# Substitutions in a minibinder against a single-stranded DNA-binding protein

The binder covers a patch of β-strands and adjoining loops on a single-stranded DNA-binding protein from Verrucomicrobiota. This 63-residue minibinder pairs one strand with the target's first strand and rests its helices alongside. Every structure and effect described here is computed rather than measured.

Target sequence: MASYNKVILMGNLTRDPELRYTPKGTPVAAFGMAVNRVLRTESGETRQETTFVDIEAWSQIAERIAKYVKKGSPILVEGRLRLDQWDDKKTGQKRSKLVVVCENFRFVGPAREAEPAEPVEPAEPAVTEPAEPNSLPPPDDDVPF

Starting binder: GEPPPFFVFVVVAGDLEDAREEFRAQREDYREYFKEYAKSDPRGREAFEAMEEAMDRVEEELS

Modelled complex:
Amino acid sequence: MASYNKVILMGNLTRDPELRYTPKGTPVAAFGMAVNRVLRTESGETRQETTFVDIEAWSQIAERIAKYVKKGSPILVEGRLRLDQWDDKKTGQKRSKLVVVCENFRFVGPAREAEPAEPVEPAEPAVTEPAEPNSLPPPDDDVPF
Amino acid sequence: GEPPPFFVFVVVAGDLEDAREEFRAQREDYREYFKEYAKSDPRGREAFEAMEEAMDRVEEELS
């Protein structure tokens, strides 16, 4: 019996991505997306509902997102759901957070025109070893211990 | 102007047959909605193509 876990979101970033690095040097980008839905009630009225989704990206995807994607950018994200759970050290209570782990993204329209302010680095040859980390890093609030 | 349509697709199932049924249902709804939008807006066509490529990948995974 096999399971399936897939999420595809199309929407806009709610803030600029926050890029950071794990102790082992793996890039991690965190950001939010706003996704609007148009609902029709039985009375025929149209309502708009906005849902906010927390998204996390890793490795090369994280660096590309941080470099090219800004607040308001319209993107499509492919990923999977992940429920993070931990004990709050100060209260002892269980905490959880639902996150979408981005496995692929693309622009779904020009964000007006990305600023070509990126300094060109002559590097880049794809000599980056495709060394994928086999483990999932914990959330950024890993307790220092 | 209206912003481009936004879409949420989520399939989480413990059984591939259930995942296939859910996928087909959501894809039919998506296509019906985006087809009307894409007729009147060039951004709608681009969004439709991007979503179709993502849905093709899901179909391959569920095949």

Each step alters the working design, the best so far, and is compared with it. Residues belong to the binder unless marked as the target's.

1. F6 lies against target G11, N12, V35 and N36, while strand residue V11 touches target Y4 and pairs backbones with target K6. Is binding up, down or flat after F6→L and V11→M? Prediction: Down. L6 only grazes target M10, M11 loses the backbone hydrogen bond, and both M11 and A19 part from target Y4. Methionine may support the strand less well than β-branched valine, though either substitution could be responsible.

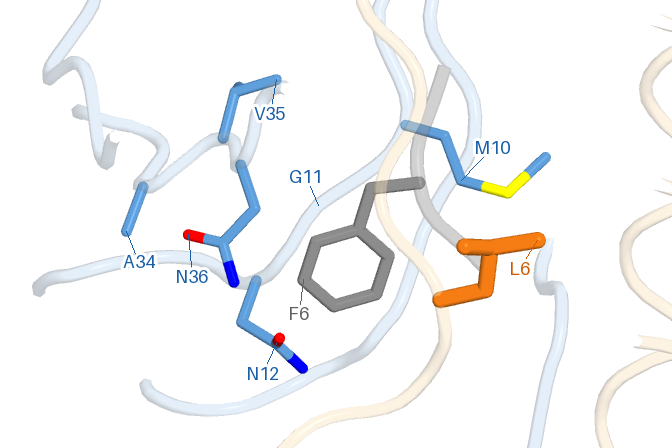
F6→L near target M10, N12, V35 and N36, with the old side chain gray, the new one orange and target residues blue. Dashes in these pictures mark polar contacts in a single prediction; the text goes by what most predictions agree on, which may be fewer bonds.

2. In the second helix, A54 touches target I8 and E78, while E61 hydrogen-bonds to target Y4 and forms a salt bridge with target K6. Would you expect A54→K with E61→K to destabilise the complex? Prediction: Yes, it is likely destabilised severely. No reliable bound arrangement emerges. Reversing the charge beside target K6 plausibly causes repulsion, and K54 may be too long for its site.

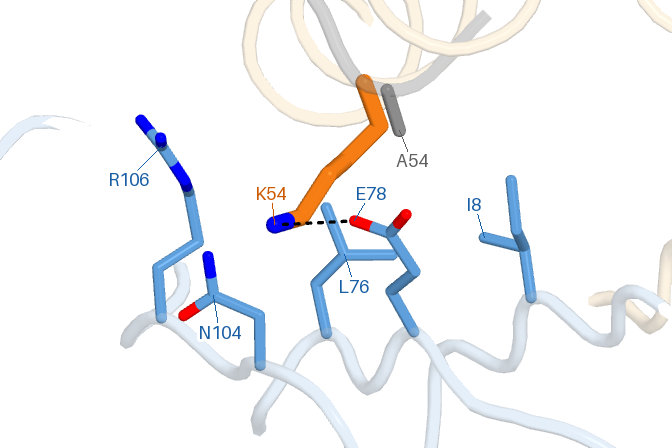
A54→K beside target I8, L76 and E78.

3. A13 pairs backbones with target Y4, and loop residue G14 brushes target M1, A2 and S3. What is the expected effect of A13→W with G14→E? Prediction: Diminished binding. Those contacts persist, but F6 leaves target N36 and F7 loses its backbone hydrogen bond to target M10. Bulk at one end of the strand may disturb pairing at the other.

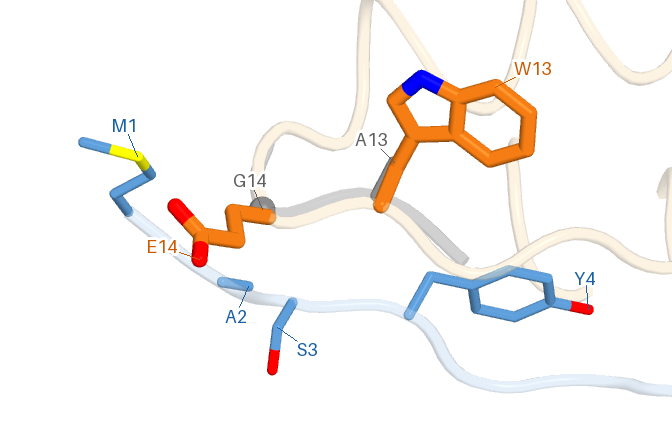
A13→W and G14→E beside target M1, A2, S3 and Y4.

4. E46, in the second helix, skims target V108 and G109, while E61 engages target Y4 and K6. Would one anticipate weaker binding with E46→I and E61→F? Prediction: Yes, weaker binding is anticipated. The binder's placement becomes uncertain, so new contacts are unknown. One possible cause is that phenylalanine cannot supply E61's hydrogen bond or salt bridge.

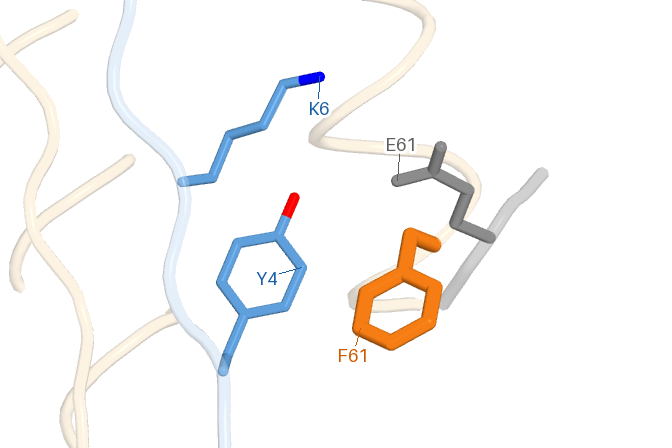
E61→F beside target Y4 and K6.

5. Y37, in the first helix, has no lasting target contact, while M51, in the second, nestles against target I8, M10 and L76. Does a variant with Y37→W and M51→I at least match the working design? Prediction: Yes, it surpasses it, and both substitutions are kept. W37 still lacks a steady partner and I51 retains only target M10, but F6 gains target R37 and F7 gains target I8. The binder may settle differently, though neither substitution can take sole credit.

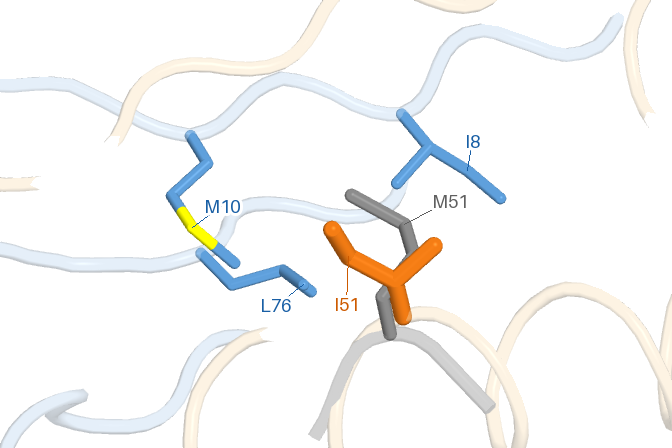
M51→I beside target I8, M10 and L76.

6. E2, in the opening loop, makes no consistent contact with the target. Is binding up, down or flat after E2→S? Prediction: Flat, so the substitution is not kept. S2 is equally unengaged, and F6 slips off target R37 and V38 at no evident cost.

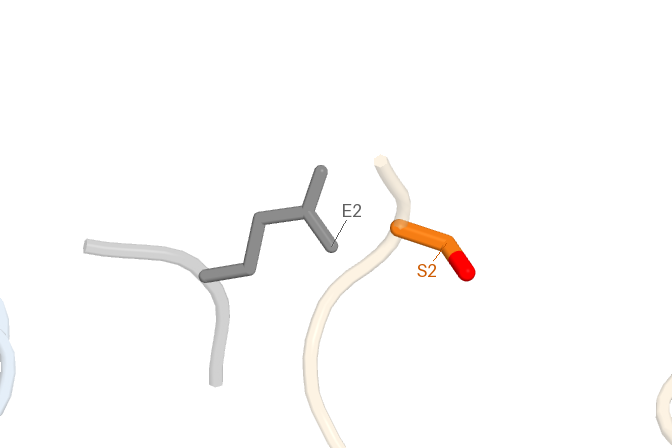
E2→S, with the old binder overlaid on the new pose and no target residue near enough to draw.

7. Strand residue V12 touches target N5, and A50 in the second helix touches target R106. Would you expect V12→I with A50→Y to destabilise the complex? Prediction: No, stability likely stays about the same, and neither is kept. Both retain their partners, I12 adds target L81, and M55 reaches target I8. These sites seem to accept extra bulk without rewarding it.

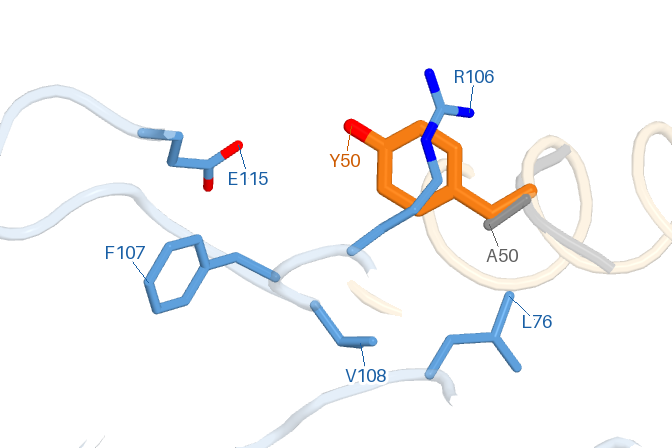
A50→Y near target L76, R106 and V108.

8. V11 rests on target Y4 and pairs backbones with target K6. What should V11→I do to binding? Prediction: Essentially no effect is expected, and valine stays. I11 preserves both interactions, probably because it too is β-branched. Elsewhere, F6 trades partners and F9 loses target K6.

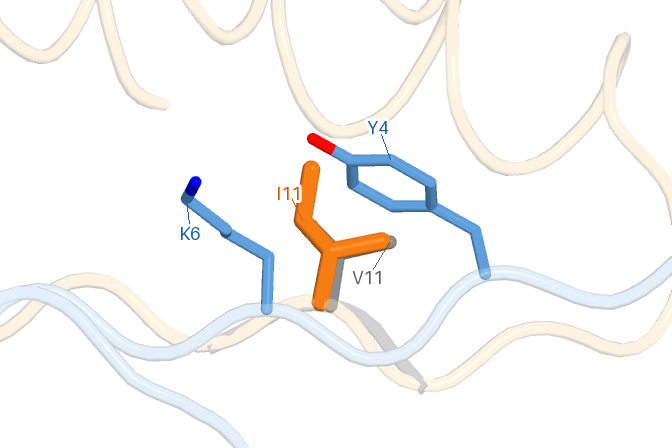
V11→I beside target Y4 and K6.

9. E46 now hydrogen-bonds to the backbone of target G109, and V58, further along the helix, touches target Y4 and K6. Would one anticipate weaker binding with E46→F and V58→L? Prediction: Yes, weaker binding is anticipated. F46 lies against target V108 and G109 without that bond, L58 swaps target Y4 for target I8, and E61 loses its hydrogen bond to target Y4. The new nonpolar contacts apparently fail to repay these losses.

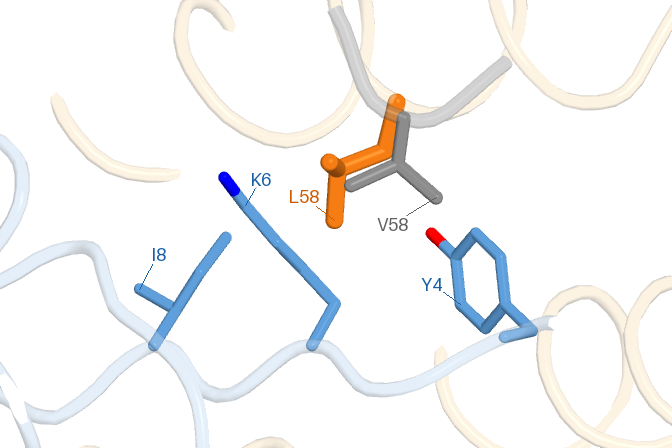
V58→L beside target Y4, K6 and I8.

10. Strand residue F7 covers target I8 and M10, pairing backbones with the latter, while G14 brushes target A2 and S3. Is a variant with F7→D and G14→W at least as good as the working design? Prediction: No, it falls far short. The binder cannot be placed with confidence. Aspartate, a poor strand former, would bring charge to a hydrophobic patch, though tryptophan's bulk may also contribute.

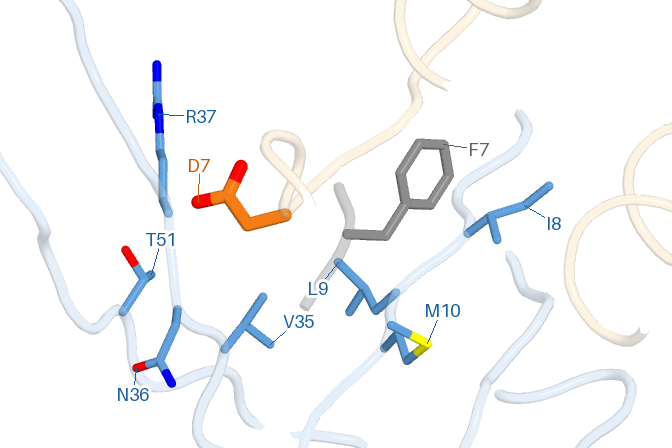
F7→D near target I8, L9 and M10.

11. L16 in the first helix touches target A2, and A54 sits against target I8 and E78. Is binding up, down or flat after L16→H and A54→R? Prediction: Down. H16 adds target Y4, and R54 forms a salt bridge with target E78 but leaves target I8. Together with step 2, this suggests that position 54 prefers a small residue, although neither step isolates it.

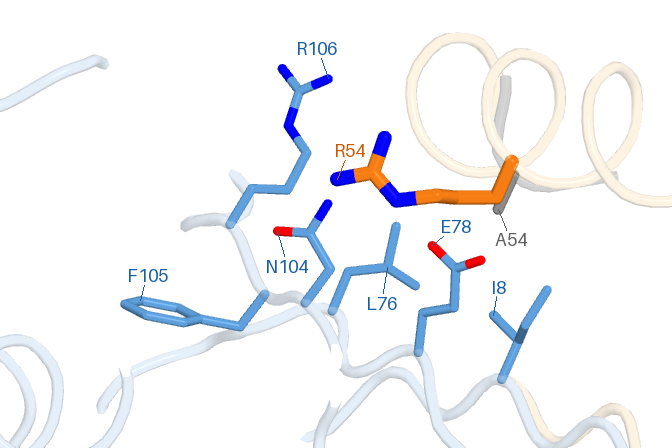
A54→R beside target I8, E78 and R106.

12. D29, in the first helix, has no regular partner on the target. Would you expect D29→E to destabilise the complex? Prediction: No, stability is likely unchanged, and aspartate stays. E29 keeps the charge and also finds no partner, which probably explains the result.

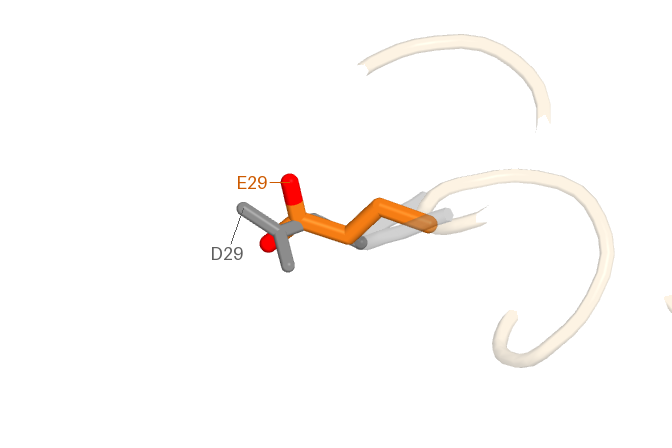
D29→E, with no target residue near enough to draw.

13. Loop residue F6 now lies along target V35, N36, R37 and V38. What is the expected effect of F6→S? Prediction: Enhanced binding, and serine is kept. S6 still touches target V35 and N36 and adds a hydrogen bond to the latter's backbone. That bond may be worth more than the ring's broader contact; the leucine of step 1 makes no such bond.

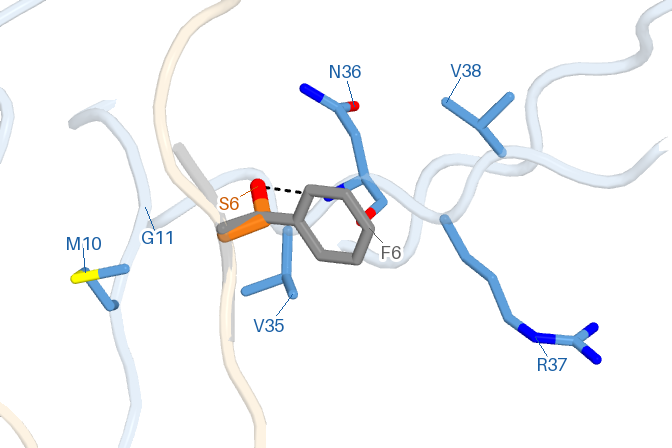
F6→S beside target V35, N36, R37 and V38.

14. Loop residue P3 has no persistent target contact, while V11 engages target Y4 and K6. Would one anticipate weaker binding with P3→I and V11→I? Prediction: No, comparable binding is anticipated, and neither is kept. I3 reaches target N36, I11 maintains valine's interactions, and F9 loses target K6. Isoleucine again seems an adequate stand-in on the strand.

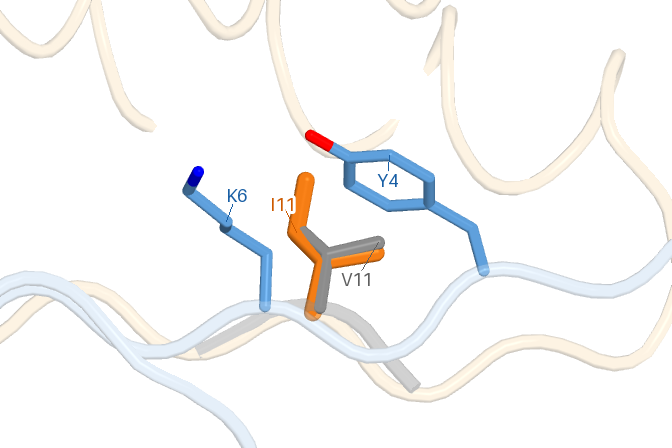
V11→I next to target Y4 and K6.

15. P3 still has no steady hold on the target. Does P3→I alone at least equal the working design? Prediction: Yes, it roughly matches it, and proline stays. I3 again meets target N36, and E46 gains contact with target G109, but these peripheral additions appear to matter little.

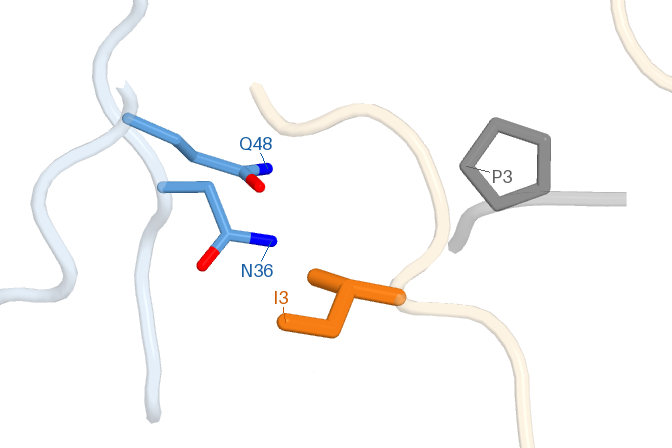
P3→I near target N36 and Q48, with the old binder overlaid on the new pose.

16. E2 has no lasting target contact, and R43 in the second helix leans on target P110. Is binding up, down or flat after E2→S and R43→L? Prediction: Up, and both are kept. S2 remains unengaged, L43 only grazes target G109 and P110, and E46 settles against target G109. S6 loses target V35, while F7 and F34 stop packing against target M10. These contacts do not explain the gain. Step 6 points toward R43→L, although it tests E2→S in an earlier design.

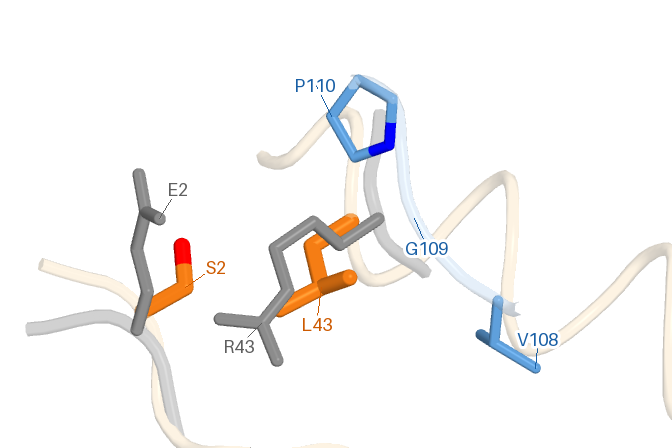
R43→L and E2→S, with target V108, G109 and P110.

The best design overall carries E2→S, F6→S, Y37→W, R43→L and M51→I. It is predicted to bind far better than the starting binder, with a confidently modelled interface.

Final binder: GSPPPSFVFVVVAGDLEDAREEFRAQREDYREYFKEWAKSDPLGREAFEAIEEAMDRVEEELS

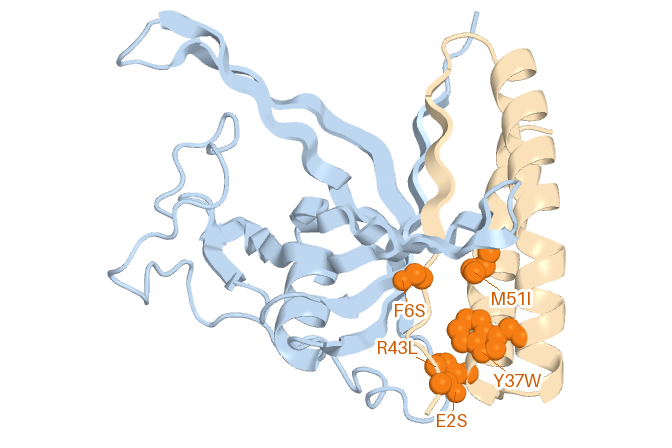
The final complex, with the target pale blue, the binder pale orange and side chains that differ from the start as orange spheres.

The predictions favor a hydrophobic strand, F7 through A13, whose backbone pairs with target M10, I8, K6 and Y4, with valine or isoleucine at position 11. Just before it, they favor serine at position 6, hydrogen-bonded to target N36. Along the second helix, compact nonpolar A47, I51, A54 and V58 cover the same target strand, while E53, R57 and E61 complement the charges of target R106, E78 and K6. W37 and L43 accompany gains but have no clear interface role.

The predictions disfavor charge at position 7, methionine at 11, bulk at 13 and 14, long basic residues at 54, leucine at 58, and replacing the glutamates at 46 and 61. Each of these cautions comes from paired substitutions, so individual blame is uncertain. Overall, the predictions favor preserving strand pairing and polar partnerships over simply adding contacts.